# Side-chain substitutions in an antibody against ribonuclease VapC

The target was a bacterial ribonuclease VapC: MTLLDTSALYALASDRDPRHREAVRIAGALAAEEEPLLLHTYILCEAFSLVHRRRGMQAALAMDSGLALHEIVVVDLPLHGRAVARQRSGDSARVSLVDAVSFVVMEDWGIDVAFAFDPDFERAGFRLRGGR

The starting antibody Fv, with its heavy (HC) and light (LC) chains each numbered sequentially: VH: QVQLVESGGGVVQPGRSLRLSCAASGFTFSDSNMHWVRQTPDRGLEWVAIIRENGKIKFYADSVKGRFTISRDNYKNTLYLQMNSLRAEDTAVYFCARSGSSYTLRYVMVYWGQGTLVTVSS VL: DIQMTQSPSTLSASVGDRVTITCRASQSVFNELAWYQQKPGKAPKLLIYKAHRLQTGVPSRFSGSGSGTEFTLTISGLQPDDFVTYYCLQYRGHQTFGQGTKVEIK

A model of the two together, with the target as the first chain:
Amino acid sequence: MTLLDTSALYALASDRDPRHREAVRIAGALAAEEEPLLLHTYILCEAFSLVHRRRGMQAALAMDSGLALHEIVVVDLPLHGRAVARQRSGDSARVSLVDAVSFVVMEDWGIDVAFAFDPDFERAGFRLRGGR
Amino acid sequence: QVQLVESGGGVVQPGRSLRLSCAASGFTFSDSNMHWVRQTPDRGLEWVAIIRENGKIKFYADSVKGRFTISRDNYKNTLYLQMNSLRAEDTAVYFCARSGSSYTLRYVMVYWGQGTLVTVSS
Amino acid sequence: DIQMTQSPSTLSASVGDRVTITCRASQSVFNELAWYQQKPGKAPKLLIYKAHRLQTGVPSRFSGSGSGTEFTLTISGLQPDDFVTYYCLQYRGHQTFGQGTKVEIK
Repeated sequence: MTLLDTSALYALASDRDPRHREAVRIAGALAAEEEPLLLHTYILCEAFSLVHRRRGMQAALAMDSGLALHEIVVVDLPLHGRAVARQRSGDSARVSLVDAVSFVVMEDWGIDVAFAFDPDFERAGFRLRGGR
Repeated sequence: QVQLVESGGGVVQPGRSLRLSCAASGFTFSDSNMHWVRQTPDRGLEWVAIIRENGKIKFYADSVKGRFTISRDNYKNTLYLQMNSLRAEDTAVYFCARSGSSYTLRYVMVYWGQGTLVTVSS
Repeated sequence: DIQMTQSPSTLSASVGDRVTITCRASQSVFNELAWYQQKPGKAPKLLIYKAHRLQTGVPSRFSGSGSGTEFTLTISGLQPDDFVTYYCLQYRGHQTFGQGTKVEIK
């Protein structure tokens, strides 16, 4: 199981993004490996909003329609609270709330790798499929 | 040739502590995810814990969480299991195991030690 | 934790038989299931991972199938060395083994 981050979703959805070709290559490798992907509803919200703002509604809807095949964790108030507590208590003060939720979900599910172009995952001790 | 050798097993009283060691050779220890697994005749195999190659990420079975600590020393090529507050149900043969090197095998135990017996009895 | 229910507990068969062992998960583990063989007094040996992929050096008479919550190990043409114990393992996260299936000679 690999976590699917906003940075990877955006890179996949935007053919003009400098990371697009690498994102497509990694997505192809994960598919050939039969790797199940997981995201949570804060990633979904963040990715949709970003793609909509930068690439338009049609691109955001196209990205969204492809996500039904993945495992989607609904962020409830207990999970949200655990993520906020993580930000309050640590060197994670620069980490976004979406990333804090990702770290909590990764710990809960026993996941140590993210498909992402976000160095905060490595700083938290996780591995990346992707880059900086 | 991959070799994993467990040590530190023995007989202890309930509520006591024990530390297991696993000496690793024949591979790059610092590149590998490592596990502890235990086995009893009546319950079979039970996964205990995993630790990532850099020691920063650890996961535990619910049955041992809060009592056992997995750790590693990448300079000594040694895996450890600190077992505190031992119970009779912790009596088992404890195996050290290494994950495979490919992405698809990173959580799958491919190489196993011979095991060390821990007996918790009054 | 995800519960793995393995069946049967014991299976009697003859050399050359085709046998099937089943594992059921309490919730979806997708394709993240492995099968192990264990001979008496030995450590487990990996047979299959990703539900269906054969580990290097494992004979082709072993095959795995299934996804989600139900999985099978099939041994086509049992050999004398195959009369041992088999375990499934889910590795979606916090890993759990099935209870084991002992394959005995009839």

None of these binders was made or assayed; all structures and binding effects are computed predictions.

## 1. LC E32L

With LC E32L, the binder was expected to bind more tightly. The CDR-L1 glutamate had hydrogen-bonded to the backbone of target M1, but lay near the like-charged target E35. Leucine gave up that bond and kept the packing against target M1 and P36, probably gaining from the relief of repulsion beside a nonpolar patch. This mutant became the baseline.

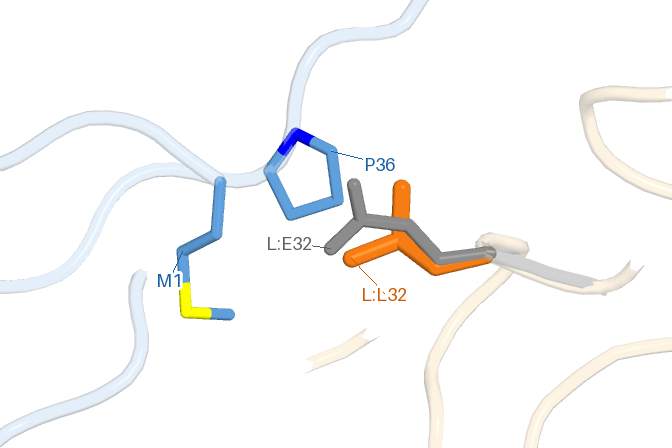
LC E32L beside target M1 and P36, with the old side chain gray, the new one orange and target residues blue. The close-ups each come from a single predicted structure, whose polar contacts are dashed; the discussion ignores those that don't recur across predictions.

## 2. LC R92N

LC R92N likely disfavored complex formation, and strongly so. The CDR-L3 arginine had rested against target W109, a contact that the shorter asparagine may have been unable to reach. The mutant yielded no reliable model of the complex, so this explanation remained tentative. Arginine stayed.

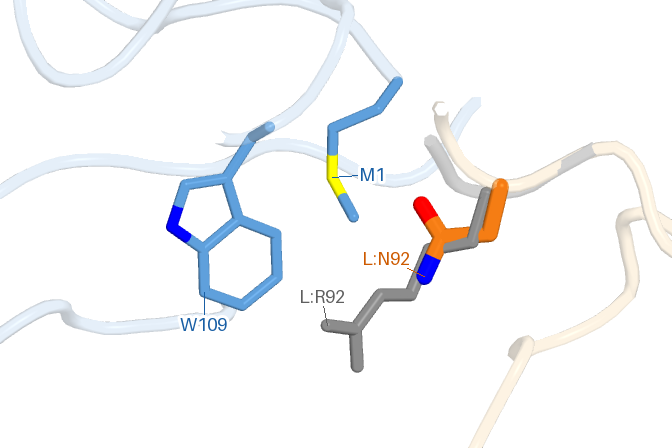
LC R92N with target M1 and W109.

## 3. HC N54W

HC N54W was modeled next, and it appeared to impair binding. The CDR-H2 asparagine had only grazed target G125, and tryptophan found no consistent partner. Packing between HC F59 and target I111 also disappeared, suggesting that the added bulk disturbed the loop. The baseline was unchanged.

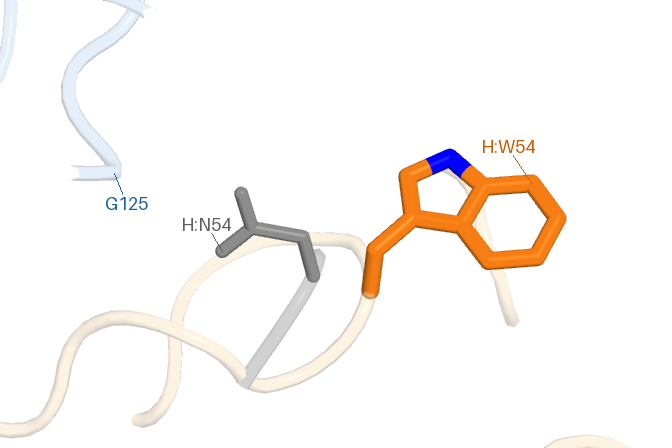
HC N54W near target G125.

## 4. HC Y107R and LC L32S

With HC Y107R and LC L32S, the binder was expected to bind less tightly. In CDR-H3, arginine traded the tyrosine's packing and hydrogen bonds with target D112 for a bond to the target G110 backbone. Serine lost the leucine's packing on target M1 and scarcely reached P36. Either change could have been responsible, and neither was kept.

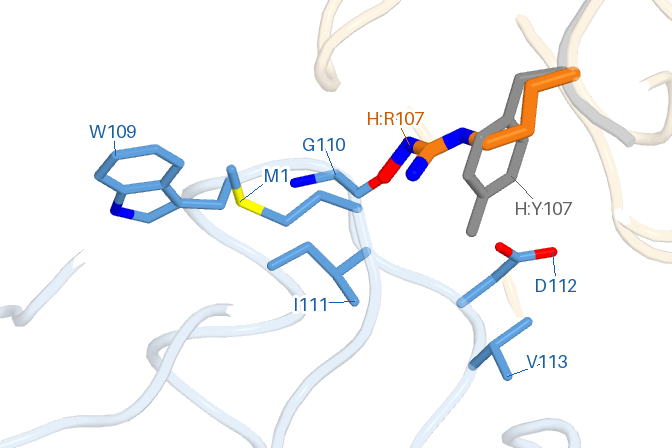
HC Y107R with target M1 and W109 through V113.

## 5. LC N31H

LC N31H was predicted to disfavor complex formation strongly. Histidine preserved this CDR-L1 position's hydrogen bond to the backbone of target E34 and added packing on E34 and P36, so the local contacts did not explain the result. Farther away, HC R52 lost its salt bridge to target D112, and HC Y103 its hydrogen bond to target R127. Asparagine was retained.

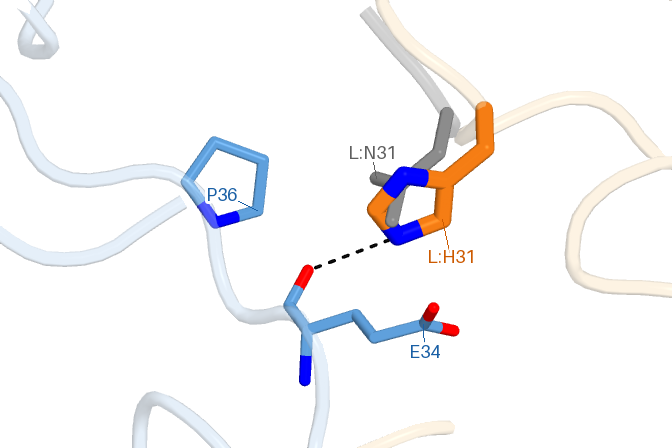
LC N31H beside target E34 and P36.

## 6. HC R52L

In the model, HC R52L appeared to impair binding. The CDR-H2 arginine had formed a salt bridge with target D112, hydrogen-bonded to the target G125 backbone and packed against R127. Leucine kept only packing on D112. Removing a positive charge near target R127 evidently did not compensate for the lost polar contacts, and arginine stayed.

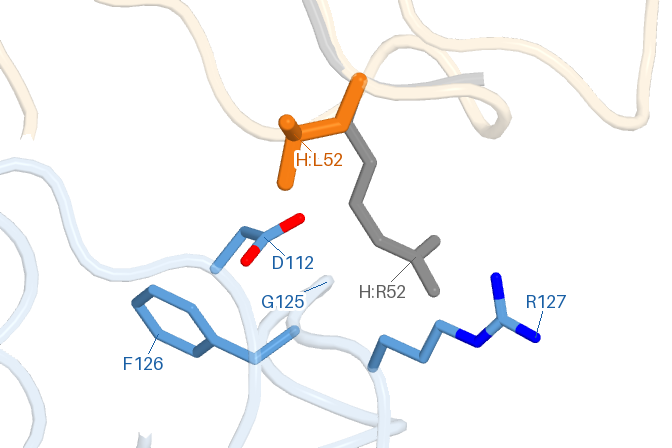
HC R52L with target D112, G125, F126 and R127.

## 7. HC Y103F

With HC Y103F, the binder was expected to bind less tightly. The CDR-H3 tyrosine had lain against the target strand residues V113, R127 and R129, hydrogen-bonding to R127. Phenylalanine, lacking the hydroxyl, kept V113 and R129 but exchanged R127 for target L30 and E35. Losing touch with R127 may have been the cost. The substitution was dropped.

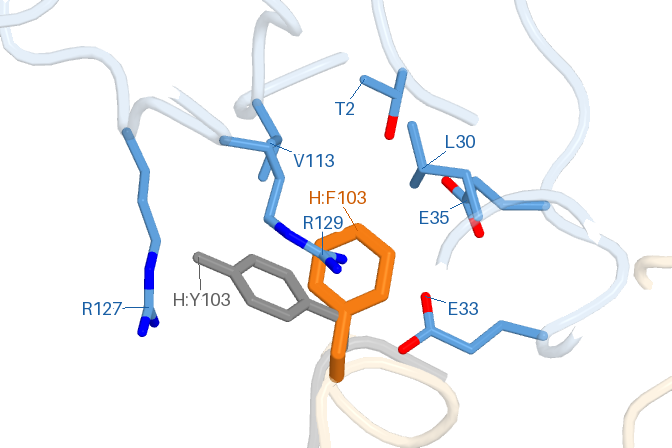
HC Y103F among target L30, E35, V113, R127 and R129.

## 8. HC Y107F

HC Y107F likely disfavored complex formation. Phenylalanine packed on target G110 and D112 but made none of the tyrosine's hydrogen bonds to D112, and the HC R52 salt bridge to that aspartate also vanished. A wholly nonpolar ring may have been a poor neighbor for the carboxylate. The baseline stood.

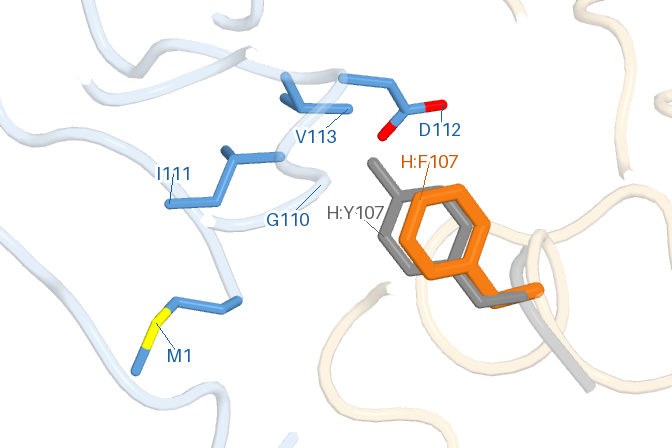
HC Y107F with target G110, I111, D112 and V113.

## 9. LC N31Y and LC K50H

Modeled together, LC N31Y and LC K50H appeared to impair binding. Tyrosine packed on target E34 but lost the asparagine's backbone hydrogen bond. In CDR-L2, histidine kept the lysine's bond to the target E33 backbone but not its salt bridge to E35. Both losses were plausible causes on this acidic stretch, and the pair was discarded.

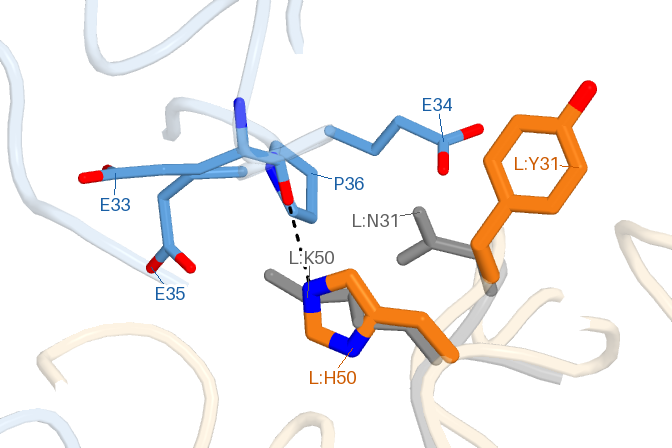
LC N31Y and LC K50H along target E33 through P36.

## 10. LC F30D

With LC F30D, the binder was expected to bind far less tightly. The CDR-L1 phenylalanine had packed against target M1, P36 and E71. No dependable pose emerged for the mutant, but aspartate presumably removed a broad nonpolar contact while bringing negative charge toward E71. Phenylalanine stayed.

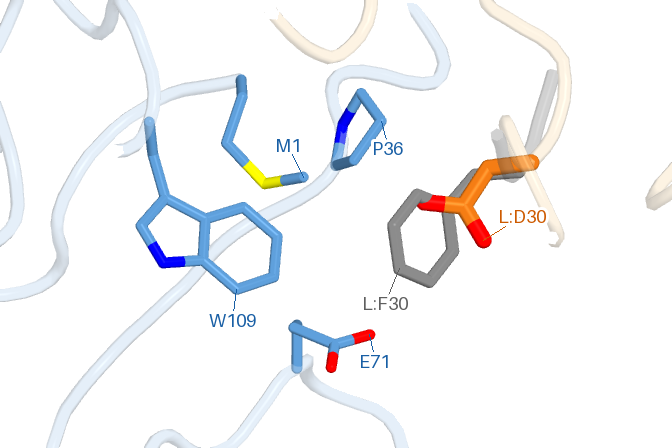
LC F30D with target M1, P36, E71 and W109.

## 11. HC Y103W and HC Y107D

The pair HC Y103W and HC Y107D was predicted to favor complex formation. Tryptophan packed against target V113, R127 and R129, as tyrosine had, though without the hydrogen bond to R127. Aspartate gave up the bonds to target D112 and placed a like charge beside it, while HC R52 lost its salt bridge there.

These contacts did not account for the gain. The larger ring may have covered the arginines better, but neither substitution was tried alone, so neither could be credited. Both entered the baseline.

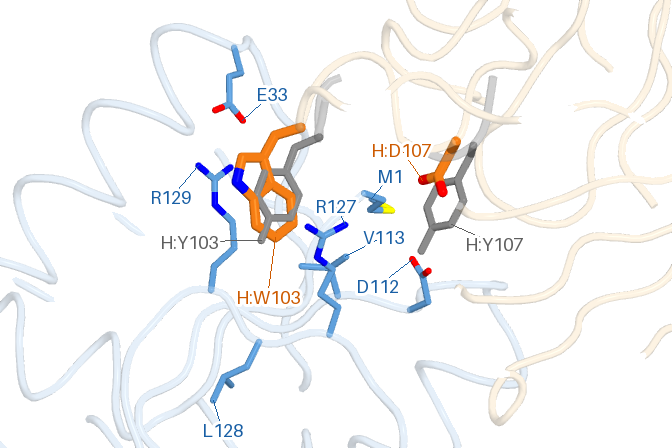
HC Y103W and HC Y107D with target D112, V113, R127 and R129.

## 12. HC I57L and LC L32F

When HC I57L and LC L32F were modeled together, they appeared to impair binding. In CDR-H2, leucine kept the isoleucine's contact with target F126 but exchanged G125 for D112, and nearby HC F59 lost target I111. LC F32 packed on target M1 and P36, as leucine had. Both positions remained nonpolar, which pointed to shape as the difficulty without showing where. Neither change was kept.

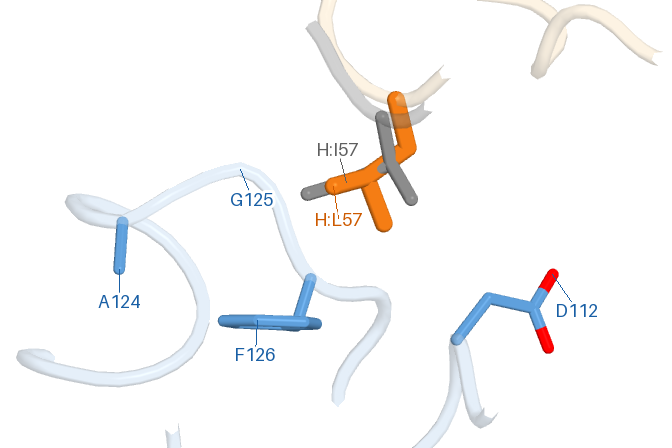
HC I57L with target D112, A124, G125 and F126.

## 13. LC H94Y

With LC H94Y, the binder was expected to bind more tightly. The CDR-L3 histidine had only brushed target E107, D108 and G110, at the end of a helix. Tyrosine hydrogen-bonded to the E107 backbone and packed on W109 and G110. Its longer, hydroxyl-tipped ring apparently spanned a gap that histidine had left open. This mutant became the baseline.

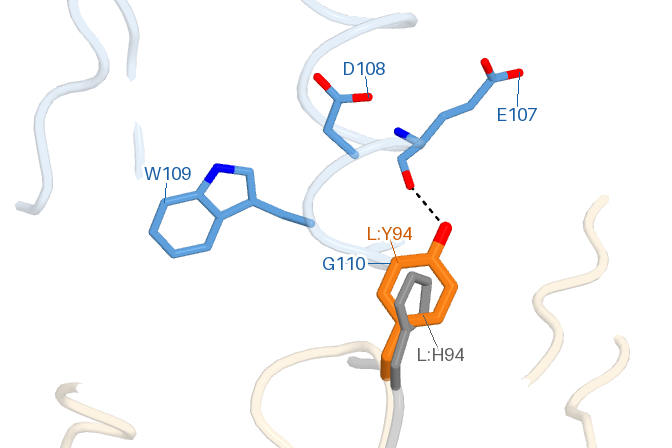
LC H94Y beside target E107 through G110.

## 14. LC F30R

LC F30R likely disfavored complex formation by a wide margin. Arginine left the phenylalanine's site on target M1, P36 and E71. It instead formed a salt bridge with target E35, hydrogen-bonded to the E33 backbone and packed on E34. These exposed polar contacts seemed a poor replacement for aromatic packing, and the substitution was dropped.

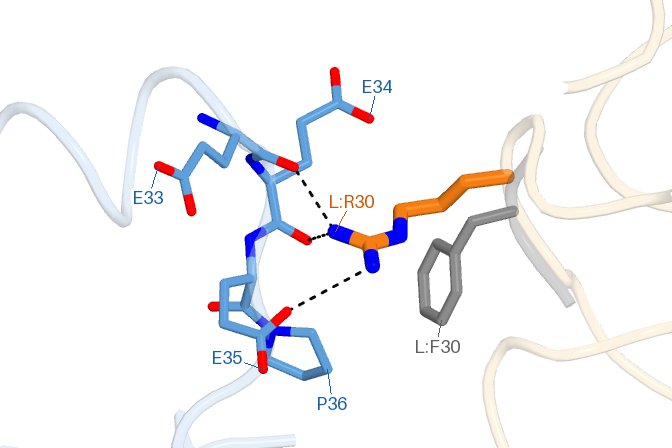
LC F30R with target E33 through P36, the old binder superimposed on the new pose.

## 15. LC F30L and LC K50H

The modeled combination of LC F30L and LC K50H appeared to impair binding severely. Leucine kept the phenylalanine's contacts with target P36 and E71 but lost M1. Histidine lost both the lysine's salt bridge to target E35 and its bond to the E33 backbone, barely reaching that stretch. The two effects could not be separated, and the baseline was retained.

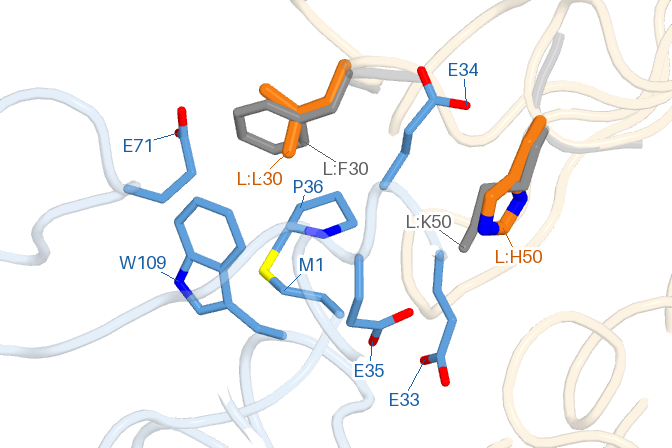
LC F30L and LC K50H with target M1, E33 through P36 and E71.

## What the predictions favored

The best design carried LC E32L, HC Y103W, HC Y107D and LC H94Y. Its interface was modeled with confidence, and it was predicted to bind far better than the starting antibody.

Its sequence: VH: QVQLVESGGGVVQPGRSLRLSCAASGFTFSDSNMHWVRQTPDRGLEWVAIIRENGKIKFYADSVKGRFTISRDNYKNTLYLQMNSLRAEDTAVYFCARSGSSWTLRDVMVYWGQGTLVTVSS VL: DIQMTQSPSTLSASVGDRVTITCRASQSVFNLLAWYQQKPGKAPKLLIYKAHRLQTGVPSRFSGSGSGTEFTLTISGLQPDDFVTYYCLQYRGYQTFGQGTKVEIK

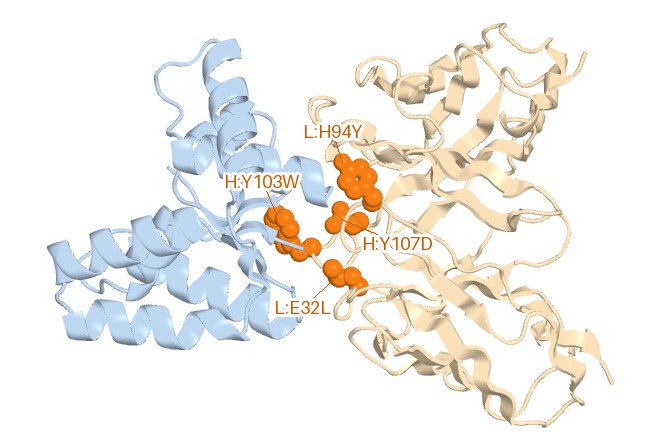
The final complex, with the target pale blue, the binder pale orange and the side chains that differ from the start as orange spheres.

Around target M1 and P36, the predictions favored nonpolar side chains: phenylalanine at LC 30 and leucine at LC 32. Along the acidic target E33 to E35, they favored keeping the small hydrogen-bonding LC N31 and the positive LC K50, although lysine was only replaced in paired mutants. LC R53 supplied another salt bridge there but was never varied. Near target W109, the long LC R92 and the aromatic, hydrogen-bonding LC Y94 were preferred.

On the heavy chain, the predictions favored arginine at HC 52 and an aromatic ring at HC 103 that reached target V113, R127 and R129. HC R106 provided the final salt bridge to target D112. The needs of HC 107 remained unresolved, since aspartate advanced only alongside HC W103.

The changes to avoid were charge of either sign at LC 30, an acid at LC 32, a ring at LC 31, a short amide at LC 92, tryptophan at HC 54 and removal of the tyrosine hydroxyl alone at HC 103 or HC 107.